# A helical minibinder against a spore coat protein U/FanG domain

Our target was a spore coat protein U/FanG domain-containing protein from Erythrobacteraceae.

Here is its sequence, which may represent a single domain: MDDQSTFGHNWNEMKPIFAFSAAITAITFCTPAEARQTEAVLHVSAVVEESCSVNANPLDFALNTTANASAHGQASIDLSCSGPTAFEIALDTGQNGARRMLDSASGQTLAYEIYSDAARKVRWGNASGVDTVAGAADAHGKATLTAYGATFANVERVAAGTYSDAVVVTVNF

And here is the 69-residue minibinder we started from: DEEEIIKKIKKLIKELKKLEKLLKEKKFKEAFKLKQKIKKEIKEEFGDNPKAYAFALKLYFKVGEKFLN

The target site combined strand residues T85 to E88, A134 to D138 and N172 with loop residues including V47 to E50, P84 and F173. Bear in mind that every structure and outcome here was computed, and none was measured.

The starting binder met this surface with helices 2 and 3. A script chose the changes, and each mutant was compared with the best design so far, which I will call the reference.

## Helix 2 and the target's strands

We began with F28Y in helix 2, where the binder's phenylalanine lay against target A134, G135 and A136. By the score the mutant was level with the reference, so it was not kept. Tyrosine covered the same residues, which suggested that the ring made the contact and the hydroxyl added little.

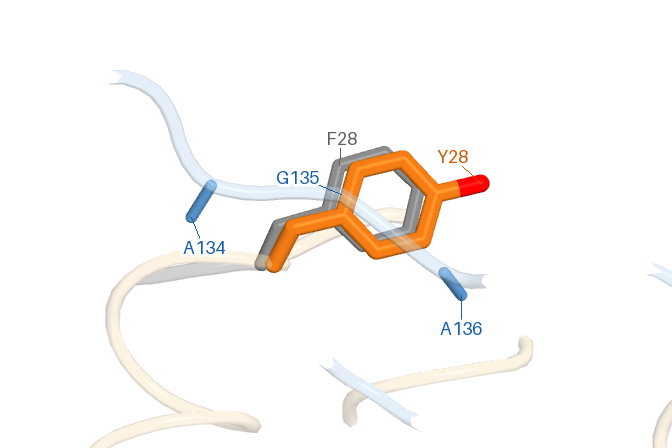
F28Y beside target A134, G135 and A136, with the old binder laid onto the new pose, the old side chain gray, the new one orange and target residues blue. Here and below, any dashes link polar atoms that lie close in one sampled model; the description keeps to bonds found in a majority of the models.

Next came F32R together with G64M. Binder F32 rested on target A86, F87, E88 and N172, while G64, over in helix 3, only grazed target P84. This mutant was far inferior by the score, and it could not be placed reliably on the target. Trading a buried ring for a charge may have been costly, but I cannot divide the blame between the changes.

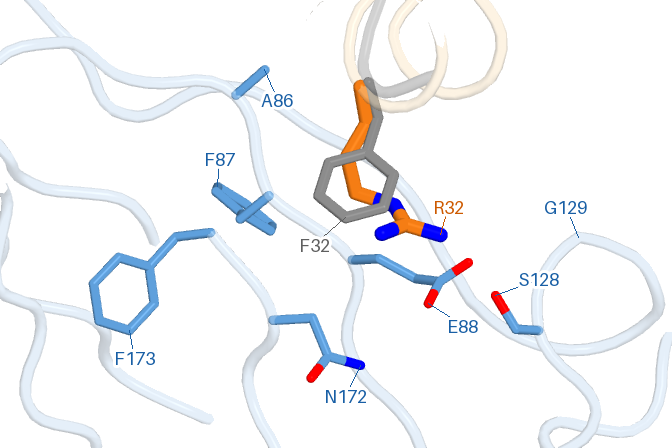
F32R, with the mutant laid onto the earlier design's pose, near target residues including A86, F87, E88 and N172.

E45D shortened an acidic side chain in helix 2 that had no lasting contact with the target. The score was essentially unchanged, and the reference stayed. Aspartate made no lasting contact either, so the interface probably felt little difference.

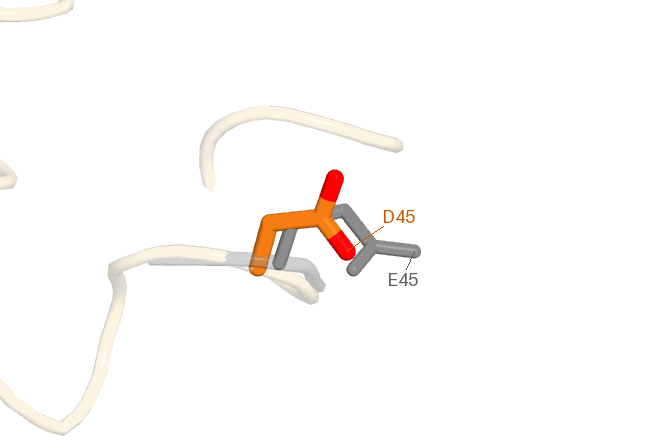
E45D, with no target residue close enough to be drawn.

Then Q36H put an imidazole ring in helix 2, where glutamine had just brushed target F173. By the score, it was inferior. The prediction gave no dependable arrangement of the complex, and so light an original contact did not explain the loss.

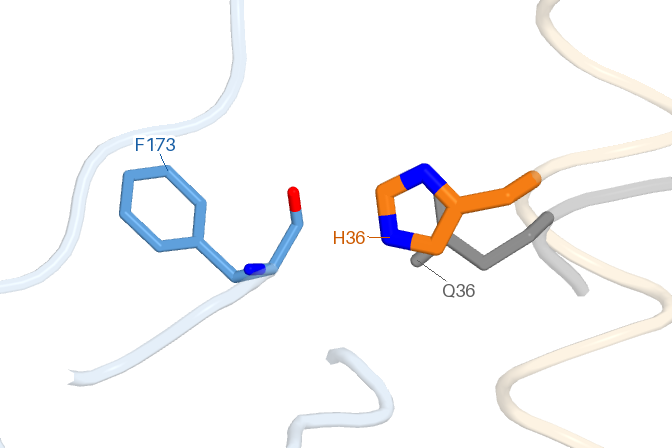
Q36H beside target F173.

K27N removed a positive charge from a binder loop, at a residue that did not consistently reach the target. Mutant and reference came out about even, and lysine stayed. Asparagine also found no regular partner, so this charge seemed dispensable.

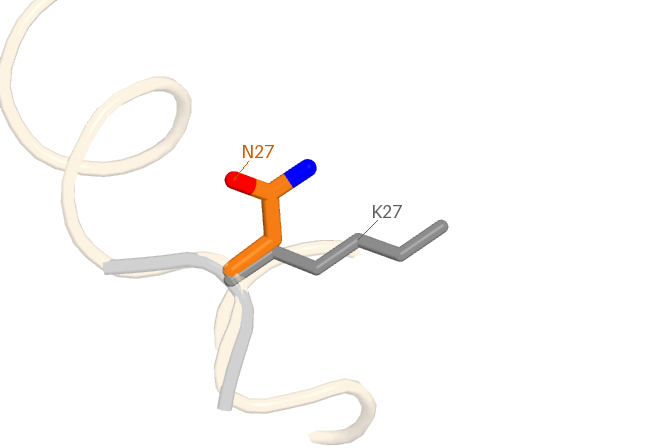
K27N, with no target residue near enough to appear.

With F28Q we returned to the binder ring lying over target A134 to A136, now exchanging it for a polar amide. The result was inferior by the score, and the binder's placement became uncertain. Alanine and glycine leave a strand fairly flat and exposed, and a flexible glutamine probably covered that surface less well than either aromatic ring.

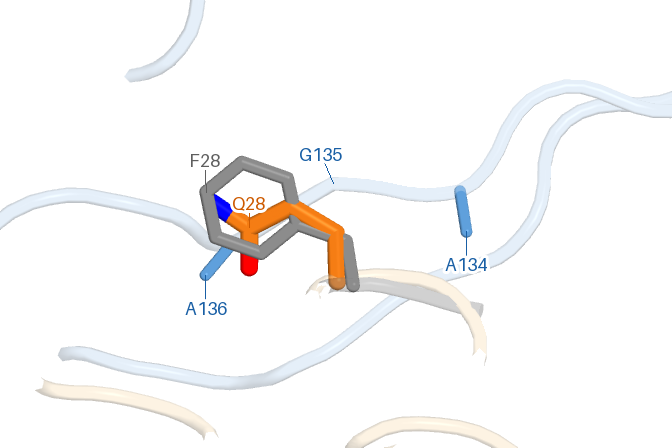
F28Q beside target A134, G135 and A136.

F32H put a smaller, more polar ring where phenylalanine had met target A86, F87, E88 and N172. This mutant also proved inferior by the score, with no trustworthy pose to inspect. My inference is that the position preferred a larger, nonpolar face, which would fit the earlier arginine mutant too.

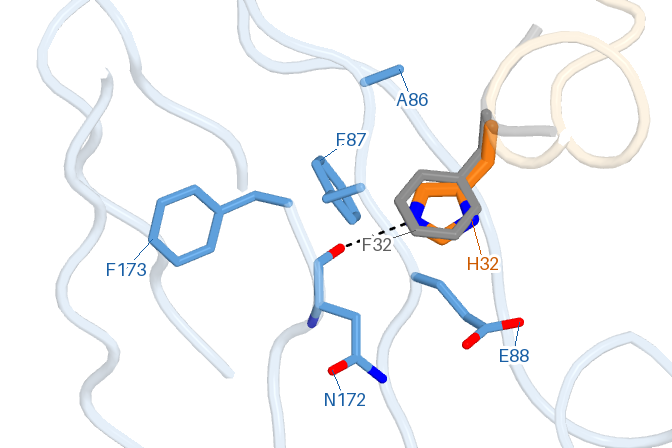
F32H among target A86, F87, E88, N172 and F173.

## Helix 3 and the target's loops

Let us cross to helix 3, with the starting design still our reference. L57Y replaced a leucine that leaned on target V47. The mutant was superior by the score and became the reference. Y57 kept the V47 contact, while binder Y53 gained a hydrogen bond to target E49 and binder F61 eased away from target E50. The larger ring may have adjusted how the helix sat along this loop.

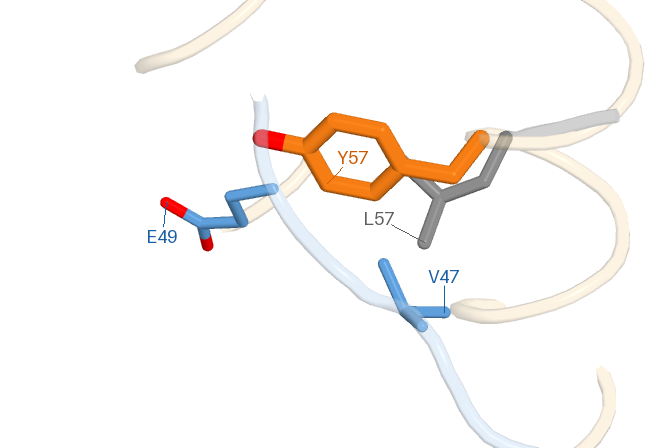
L57Y beside target V47 and E49.

On that background, G64F added a large side chain where glycine had scarcely reached target P84. By the score this was superior, and we carried F64 forward with Y57. The ring settled against target P84 and T85. Binder K39 exchanged its hydrogen bond to the target F173 backbone for a salt bridge with target E49, and binder F32 lost contact with target A86. Aromatic rings sit well on proline, so filling this space probably helped, and replacing glycine may also have steadied the helix.

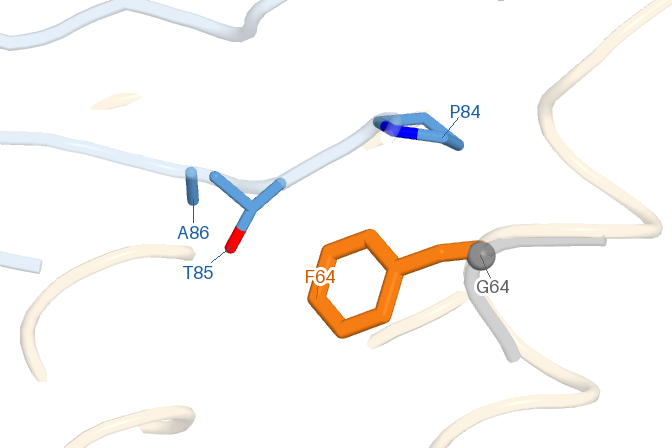
G64F beside target P84, T85 and A86.

F61P changed a helix 3 residue that by now only skimmed target V48, E49 and E50. The score put this mutant down as far inferior. Proline made no lasting target contact, binder Y60 lost both its hydrogen bond and its packing with target E50, and binder K39 went back from target E49 to the F173 backbone. Proline lacks the backbone hydrogen that a helix needs, so a local distortion probably displaced its neighbour.

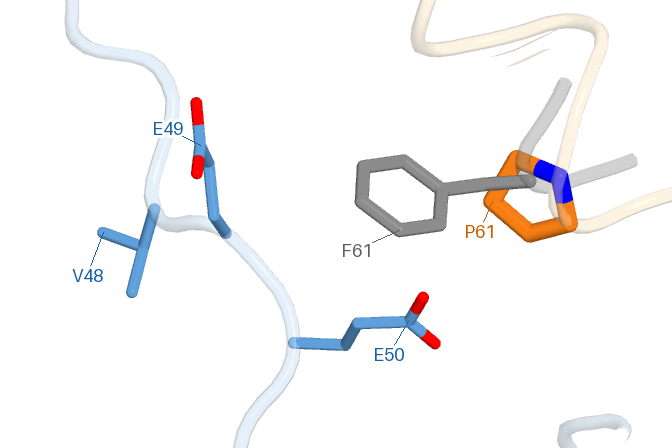
F61P beside target V48, E49 and E50.

## Across the two helices

F28Q then came up again, removing the ring over target A134 to A136 from a binder that now carried Y57 and F64. As before, it was inferior by the score. This time we could see the contacts: glutamine reached A134 and G135 but missed A136, although binder F32 regained target A86. That supported the idea that this strand needed a broad, flat partner.

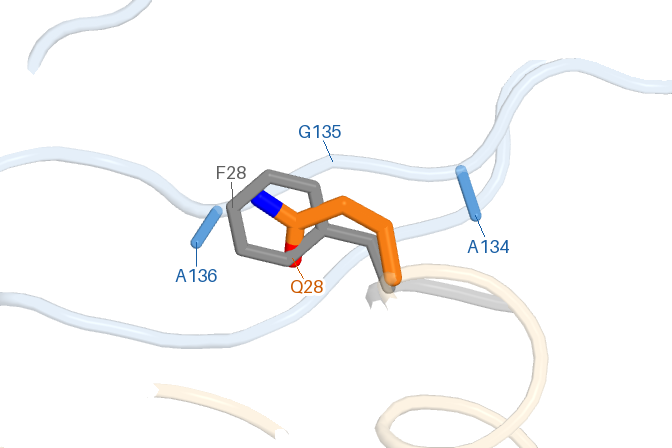
F28Q in the binder carrying Y57 and F64, beside target A134, G135 and A136.

The following mutant combined Q36D in helix 2 with F61V in helix 3. Both original residues made only glancing contacts, Q36 with target F173 and F61 with target V48 to E50. Together the changes were far inferior by the score. Neither new residue held onto the target. Binder Y60 lost its packing against target E50, though Y57 gained hydrogen bonds there, and binder K43 replaced K39 in the salt bridge to target E49. Aspartate and valine are both relatively poor helix formers, and added negative charge may have suited this acidic site badly, but neither change was tested alone.

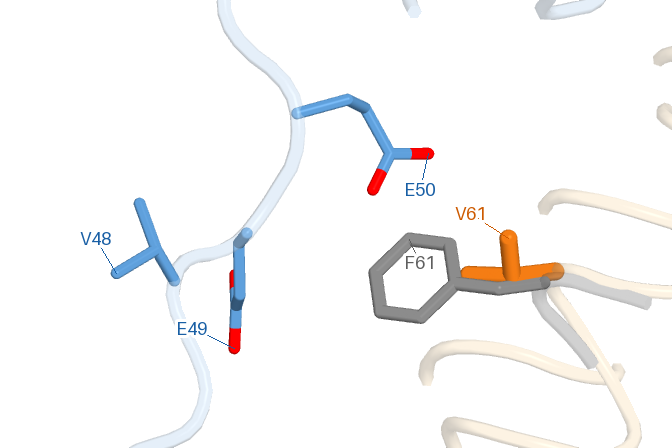
F61V beside target V48, E49 and E50.

Now consider F28Y with F64I. Binder F28 covered target A134 to A136, and F64 lay on target P84 and T85. This pair was inferior by the score. Tyrosine preserved its strand contacts, but isoleucine reached only P84. Binder K35 lost its packing on target A86 and K39 its salt bridge to target E49, while F61 regained target E50. Since F28Y had been neutral in the starting design, I suspect the shorter, branched isoleucine, though it was not isolated.

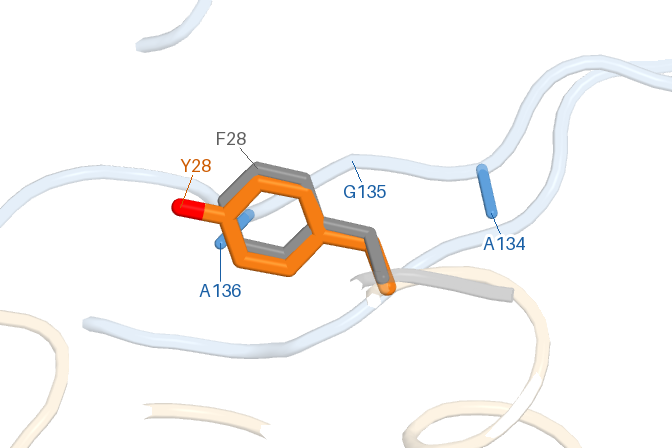
F28Y, from the mutant also carrying F64I, beside target A134, G135 and A136.

F28Y was also paired with F61R. Again F28 lay over target A134 to A136, and F61 skimmed target V48 to E50. By the score this mutant was far superior, and both changes entered the reference.

Y28 kept the same strand contacts. R61 formed a salt bridge with target E50 and a hydrogen bond to the backbone of target P84, linking two loops. Around it, binder Y57 gained a hydrogen bond to the target E50 backbone, F64 extended to target A86, and K39 left target E49 for the F173 backbone. Arginine was the likelier cause, since its length, charge and hydrogen bond donors suited an acidic loop in a way that phenylalanine, valine and proline could not. Still, it was never tried without Y28.

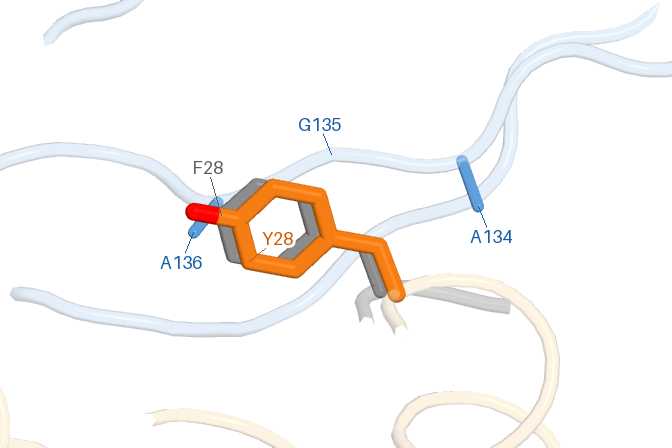
F28Y, from the mutant also carrying F61R, beside target A134, G135 and A136.

K39T arrived together with F64M. In the reference, binder K39 made a salt bridge with target E50 and a hydrogen bond to the F173 backbone, while F64 covered target P84, T85 and A86. The mutant was inferior by the score and was set aside. Threonine lost both polar interactions and only brushed E50. Methionine kept the ring's partners, and binder F32 and E65 gained contacts with target A86 and P84, respectively. Losing lysine's reach and charge was a plausible cause, although methionine's flexibility may have contributed.

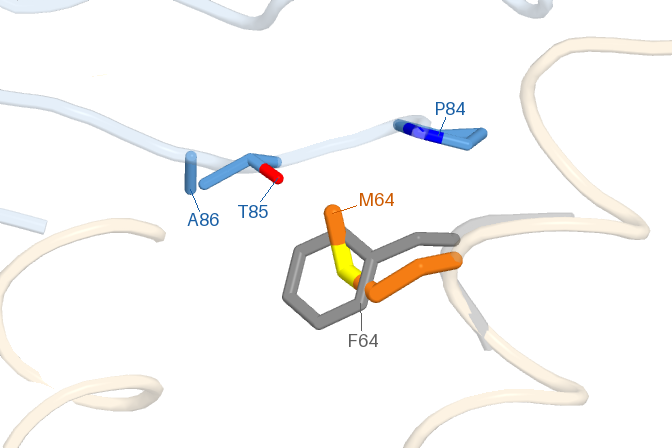
F64M beside target P84, T85 and A86.

## The interface as a whole

The best design overall carried F28Y, L57Y, F61R and G64F. It was far superior to the start by the score, and its interface was predicted with confidence.

Here is its sequence: DEEEIIKKIKKLIKELKKLEKLLKEKKYKEAFKLKQKIKKEIKEEFGDNPKAYAFAYKLYRKVFEKFLN

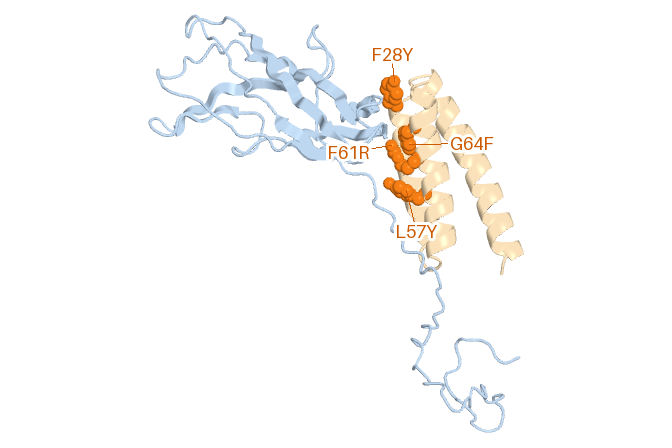
The whole final complex, with the target pale blue, the binder pale orange and the side chains that differ from the start as orange spheres.

So what did this target want? Over its strands and P84, the predictions favored aromatic binder residues: phenylalanine or tyrosine at 28, and phenylalanine at 32 and 64. Along its V47 to E50 loop, they favored tyrosine at binder position 57, alongside Y53 and Y60, each offering both a ring and a hydrogen bond. Around target E50, the preferred design placed the long, positive side chains K35, K39 and R61, each also bonded to target backbone. Remember that K35, Y53 and Y60 were never varied, so their roles rested on modelled contacts alone.

The predictions argued against glutamine at binder position 28, histidine at 32 or 36, and proline at 61. With less certainty, because the changes came in pairs, they also disfavored arginine at 32, aspartate at 36, threonine at 39, valine at 61 and nonaromatic replacements at 64. What they favored was broad rings on the target's flat surfaces and positive charge at its acidic loop, all presented from intact helices.